# Tuning a minibinder against a DUF3006 protein

The target is a DUF3006 family protein from Halocatena.

Target sequence: MTEYRVSFDAIEDEVAKLILYKDGEFQEHLRYRIEELPDGAERNHLGGDFRPEFDDEGTITALHYDEELSERKREEAKEGVKRFKEKLEDS

Starting binder: GVSFKTAEDRARVVRILRALAKERRGNPTIHSLLTDLADLVASIEGPEFAGDLQDEWDTLMRKVAAN

Predicted complex (target, then binder):
């Protein structure tokens, strides 16, 4: 069972930089002008995670924001940062 | 310092940290810190944590220079 995820990584010069993952593995860098983001994605979703919808040719036609996944990823990162800070201080 | 802002920036940071860890294999504490930071940065998927690691990077680089 194949699962895709898209993360909204950065905005630079009005270009949204997204990352496509397949089964947790990096696949591709995606770039869209902000005004041309696939349906469902907006500037204010920066830092969030989406489930992509594809057409028959493999092109993304929509990005479905996943609030629960986004929050889980955010919390995982916070825990990782905290753990490293503690290790560094104890060294 | 360094930038953690984009995936490209983080990938460059990871490469630097892993190269430094290889050079420091003889110092288990320094090697472990460098490896752990590389793994952490490789796991970051977004801009929210770009500023959280600057002080830690600076501190670790000072430890590397001292050892």
């Amino acid at each position: 069972m194949t699962e895709y995820r898209v993360s909204f990584d950065a905005i630079e010069d009005e270009v949204a930089k997204l990352i496509l993952y397949k089964d947790g593995e990096f696949q591709e860098h995606l770039r869209y002008r902000i005004e041309e983001l696939p349906d469902g994605a907006e500037r204010n979703h920066l830092g969030g995670d989406f489930r992509p919808e594809f057409d028959d040719e493999g092109t993304i036609t929509a990005l479905h924001y996943d609030e629960e996944l986004s929050e889980r990823k955010r919390e995982e990162a916070k825990e990782g940062v905290k753990r490293f800070k503690e290790k560094l201080e104890d060294s | 310092g360094v930038s953690f802002k984009t995936a490209e920036d983080r990938a460059r940071v990871v490469r630097i940290l892993r190269a430094l860890a290889k050079e420091r294999r003889g110092n288990p504490t320094i090697h472990s810190l460098l490896t752990d930071l590389a793994d952490l940065v490789a796991s970051i998927e977004g801009p929210e944590f770009a500023g959280d690691l600057q002080d830690e990077w600076d501190t670790l680089m000072r430890k590397v220079a001292a050892n």

All structures and mutation effects here come from a structure prediction model and its assessment of the interface, not from measurement.

## Round 1: E45D

The binder's loop residue E45 forms salt bridges with the target's R5 and K73 and rests against Y21. With E45D, predicted affinity increases sharply, and the variant becomes the parent sequence.

Aspartate is one carbon shorter. It loses K73 but keeps R5 and hydrogen bonds to the target's S7 and Y21, while binder I44 gains contact with target A77. The shorter acid probably lets the loop sit more snugly.

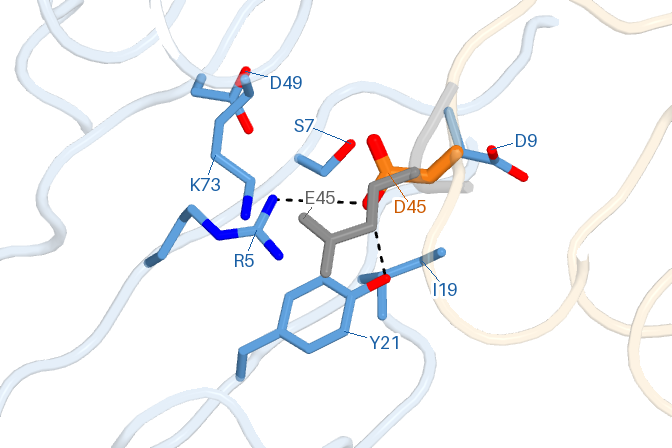
E45D near target R5, S7, Y21 and K73, with the old side chain gray, the new one orange and target residues blue. These views use one predicted model apiece and draw its polar contacts as dashes; the text goes by what most predictions agree on, which may be fewer bonds.

## Round 2: A7R

In the binder's first helix, A7 touches target I19 and makes a backbone hydrogen bond to D9. A7R scores far below the parent sequence.

Arginine keeps both contacts and reaches target F26, but binder E8 loses its salt bridge to R31 and binder D45 its bond to S7. Accommodating the long side chain may disturb more valuable interactions.

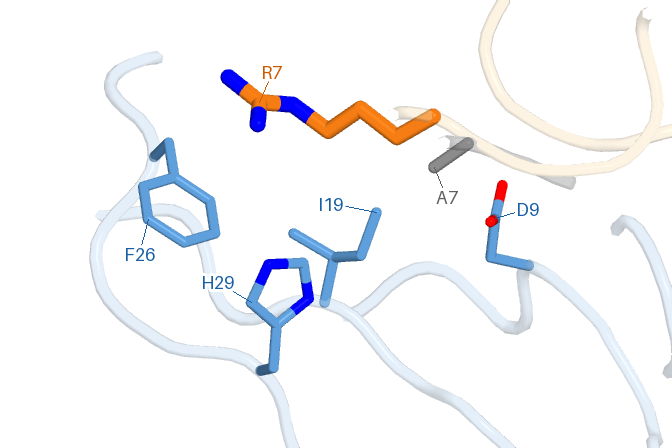
A7R beside target D9, I19, F26 and H29.

## Round 3: T6N

T6, in a binder loop, only grazes the target's D9 and E12. The predicted effect of T6N is strongly negative.

The model can no longer place the binder reliably. Such faint contacts do not explain this, though threonine may help shape the start of the first helix.

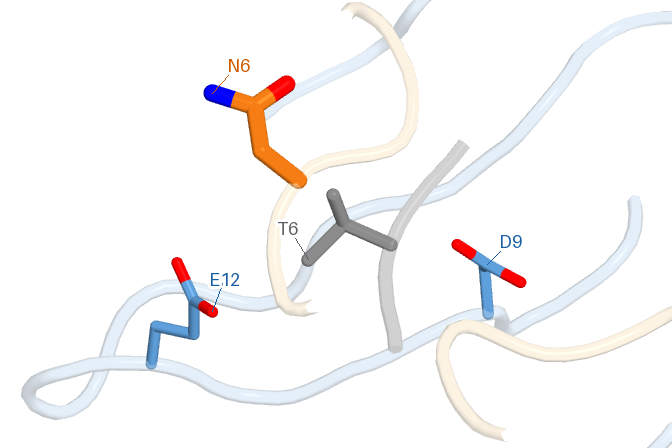
T6N overlaid on the parent's pose, near target D9 and E12.

## Round 4: P47M and L60Y

The binder's loop residue P47 lies against target L46 and G47, while L60 in its third helix brushes F84 and L88. Together, P47M and L60Y rank far worse.

No dependable binding arrangement emerges. Losing proline's rigidity or adding tyrosine's bulk could each be responsible.

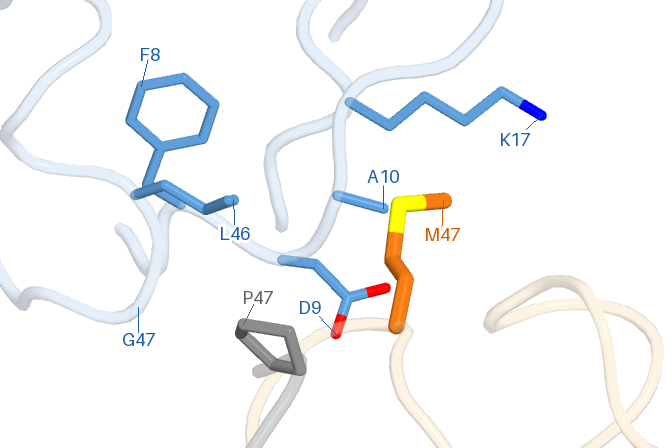
P47M overlaid on the parent's pose, near target D9, L46 and G47.

## Round 5: E8R and E48R

Binder E8 and E48 form salt bridges with target R31 and R74, respectively, and these mutations reverse both binder charges. Predicted affinity decreases.

Each new arginine faces a target arginine. R48 finds a salt bridge to target D49 and a hydrogen bond to the backbone of G47, but the added repulsion probably outweighs these gains.

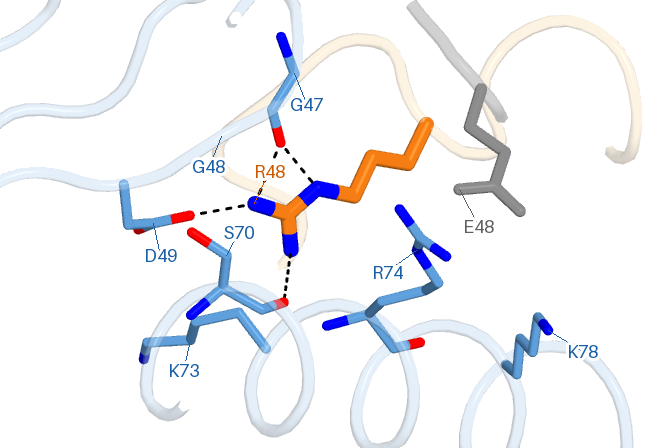
E48R among target residues including G47, D49 and R74.

## Round 6: P47Y and F49Y

In the binder loop, P47 contacts target L46 and G47, and F49 nestles against A77, K78 and V81 on a target helix. With tyrosine at both positions, the design scores below the parent sequence.

Y47 trades its packing for a backbone hydrogen bond with target D9, and Y49 retains only A77. Reduced packing is a plausible cause, though neither mutation is isolated.

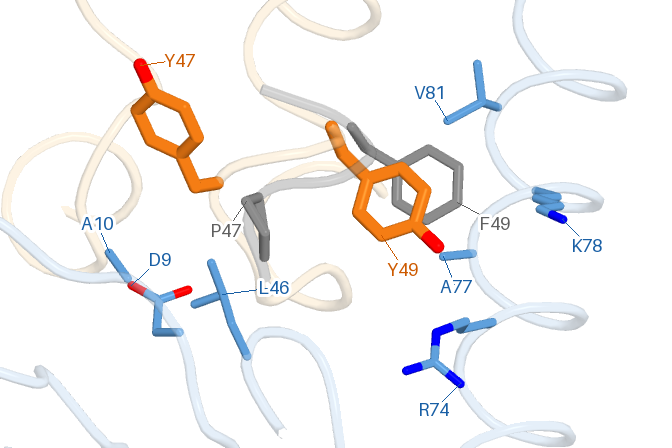
P47Y and F49Y with target D9, L46, A77, K78 and V81.

## Round 7: G1Q and S32T

The binder's G1 has no lasting target contact, while S32 in its second helix hydrogen bonds to target K87. The predicted effect of G1Q with S32T is positive, and both join E45D in the parent sequence.

Neither new residue touches the target consistently. Binder D45 now presses against target S7 and Y21, while some packing elsewhere disappears. The benefit may be indirect, and it cannot be assigned to either mutation.

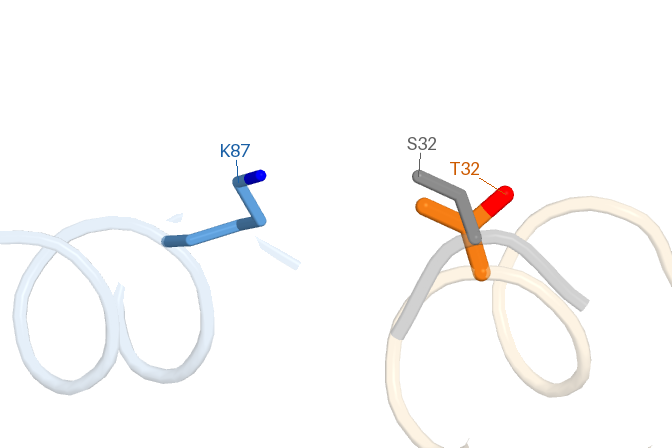
S32T beside target K87.

## Round 8: A7W and D36S

Binder A7 meets target D9 and I19. D36, in the second helix, leans on target F84 and forms a salt bridge with K87. Predicted affinity is much lower with A7W and D36S.

The binder's placement becomes uncertain. Tryptophan may crowd a site suited to alanine, and serine cannot supply the salt bridge, so either could contribute.

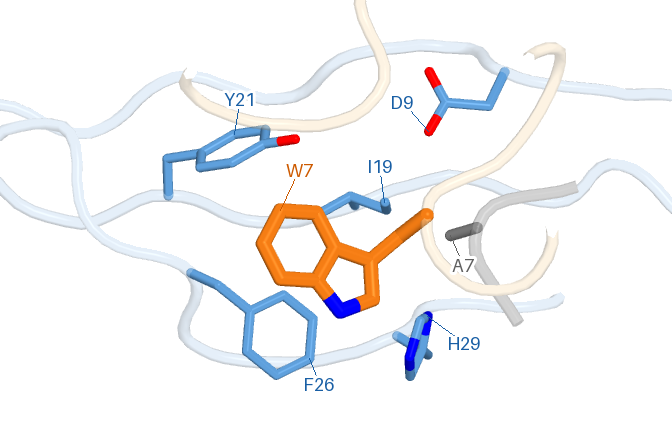
A7W near target D9, I19, Y21, F26 and H29.

## Round 9: D36Y

Here the binder's D36, partner to target F84 and K87, changes alone. D36Y ranks far worse than the parent sequence.

The binder shifts, tyrosine finds no stable partner, and binder F49 loses target V81. The acid's attraction to K87 likely helps position the second helix.

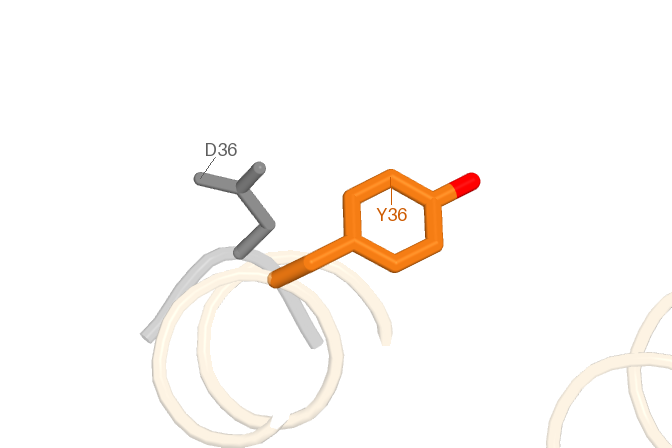
D36Y, with the old binder overlaid on the new pose and no target residue close enough to draw.

## Round 10: E56W

E56, in the binder's third helix, rests on target F84 and K85. E56W leaves predicted affinity essentially unchanged, so the parent sequence keeps glutamate.

Tryptophan adds contacts with target V81 and L88, while binder F49 loses R74. These changes may offset each other: a broader contact need not improve a design.

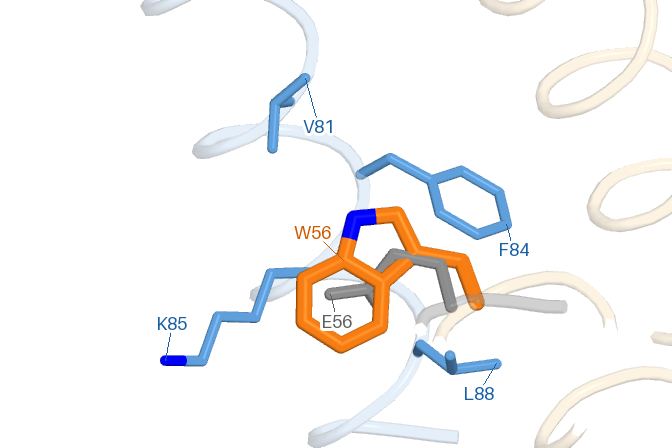
E56W against target V81, F84, K85 and L88.

## Round 11: P47L

In the current parent sequence, P47 touches target L46. P47L alone makes predicted affinity decrease steeply.

The model finds no convincing placement. Leucine is also hydrophobic, which suggests that proline matters for its compact ring and its restraint on the loop backbone.

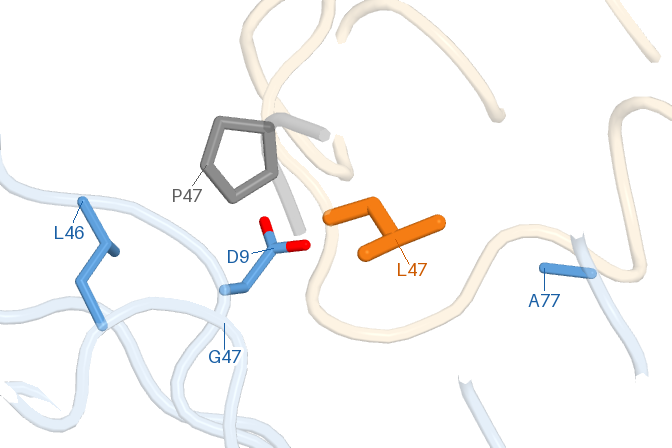
P47L overlaid on the parent's pose, near target D9, L46, G47 and A77.

## Round 12: E8W

The binder's E8 pairs its negative charge with target R31. Replacing it with tryptophan has a strongly negative predicted effect.

W8 merely skims target H29, and binder L33 and D45 lose interactions with F84 and S7, respectively. Consistent with round 5, this site appears to favor an acid.

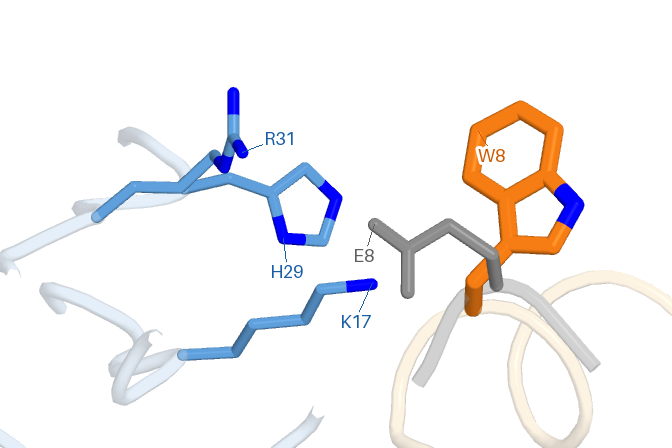
E8W near target K17, H29 and R31.

## Round 13: P47D and E56Q

Binder P47 sits against target L46, and E56 against F84 and K85. The variant carrying P47D and E56Q scores far below the parent sequence.

Its position is too uncertain to assign contacts. Earlier single mutations make the lost proline the likelier cause, although E56Q is not tested alone.

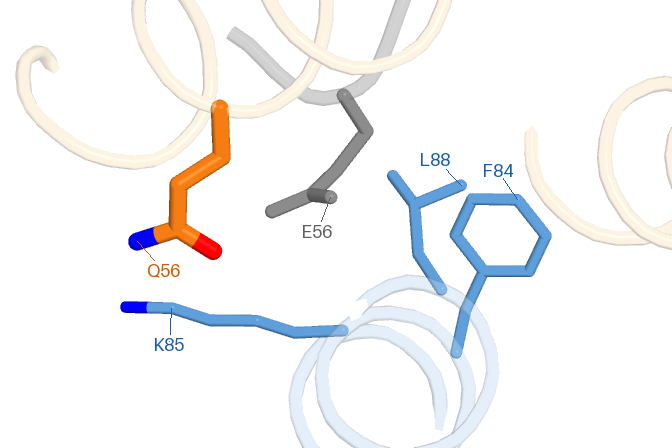
E56Q overlaid on the parent's pose, near target F84, K85 and L88.

## Round 14: L33E and L40I

On the binder's second helix, L33 contacts target F84, K87 and L88, while L40 covers G80, V81 and F84. With L33E and L40I, predicted affinity is far lower.

The binder slides: E33 hydrogen bonds to target S91, and I40 meets R83, F84 and K87. Binder R10 also loses its salt bridge to target D9. A charge in the hydrophobic patch, isoleucine's different branching, or both may spoil the fit.

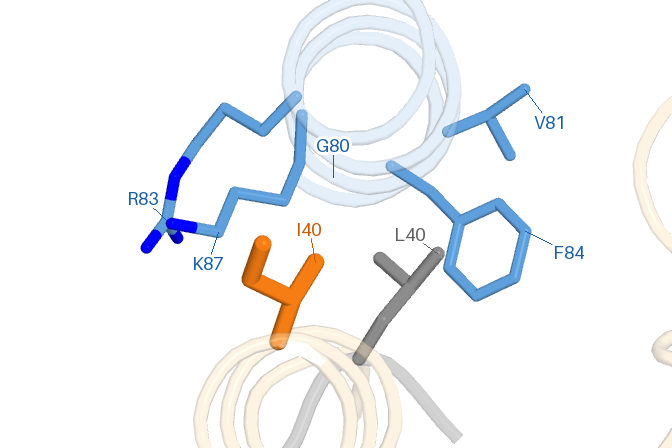
L40I with target G80, V81, R83, F84 and K87.

## Round 15: L40Y

Binder L40 occupies the space by target G80, between V81 and F84. L40Y ranks much worse.

No reliable complex is predicted. Glycine leaves a shallow hollow on a helix, and this one may fit leucine but not a long, rigid tyrosine.

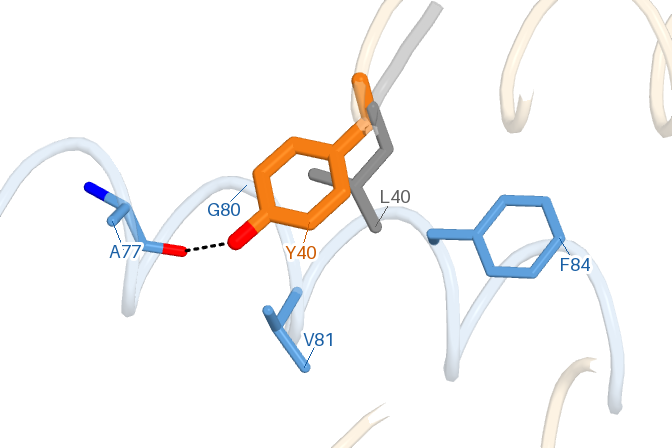
L40Y beside target A77, G80, V81 and F84.

## Round 16: P47A and E56F

These mutations replace the binder proline touching target L46 and the glutamate touching F84 and K85. Their combined predicted effect is strongly negative.

A47 leaves L46 and only brushes target D9. F56 contacts the same residues as the neutral tryptophan of round 10, so suspicion again falls on losing proline.

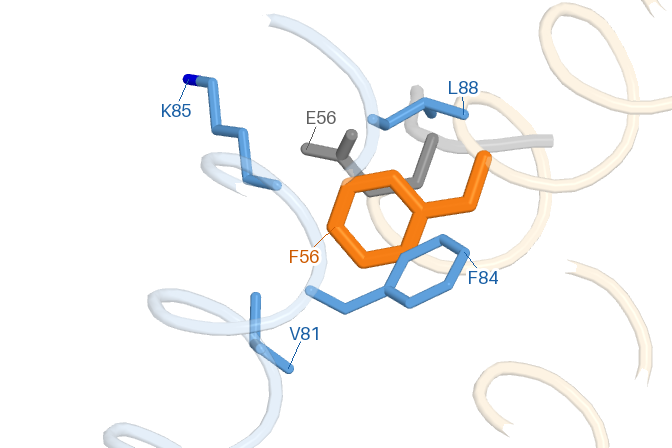
E56F against target V81, F84, K85 and L88.

## Round 17: D45E

Binder D45 lies against target S7 and Y21 and hydrogen bonds to both. D45E restores the starting residue, and predicted affinity decreases.

Glutamate keeps Y21 and forms a salt bridge with target R5, but loses S7, while binder A7 loses target I19. This supports the inference from round 1 that side chain length matters here.

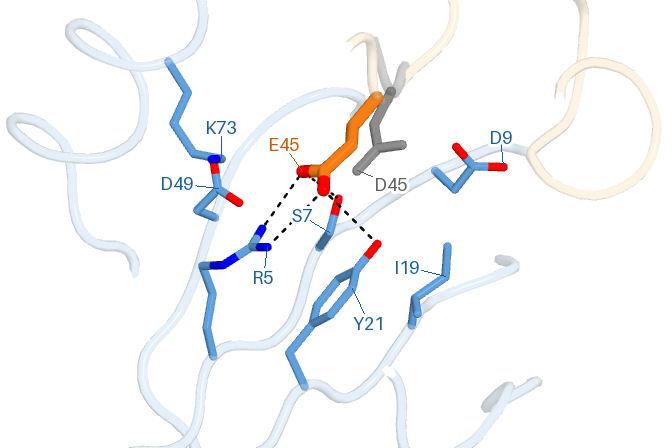
D45E near target R5, S7, I19 and Y21.

## What this target wants from a binder

The best design carries G1Q, S32T and E45D, and its predicted affinity is far higher than the starting binder's.

Final sequence: QVSFKTAEDRARVVRILRALAKERRGNPTIHTLLTDLADLVASIDGPEFAGDLQDEWDTLMRKVAAN

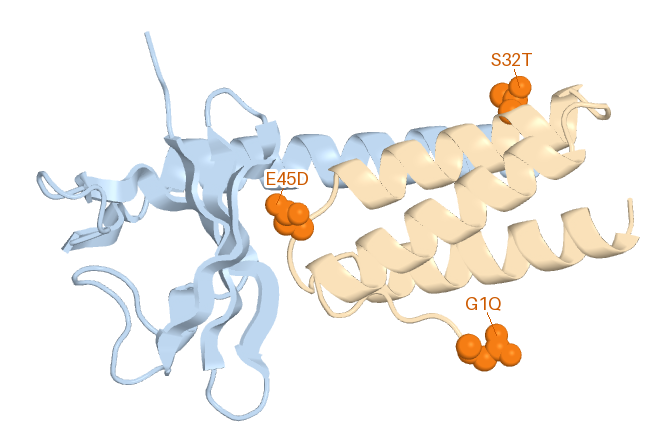
The final complex, with the target pale blue, the binder pale orange and side chains that differ from the start as orange spheres.

The predictions favor hydrophobic binder residues, notably L33, L40 and F49, along the target's helical stripe of A77, G80, V81, F84 and L88. Around it, they favor well-placed acids: binder E8 facing R31, D36 facing K87, and the short D45 reaching S7 and Y21. Near the target's strands, they favor keeping binder T6 and a small A7. Proline is preferred at binder position 47, where every variant with a replacement ranks worse.

Binder position 56 tolerates tryptophan without gain, and Q1 with T32 is favored as a pair for unclear reasons. The predictions argue against aromatic bulk at binder positions 8, 36 and 40, positive charges facing the target's arginines, and new contacts that come at the cost of the existing fit.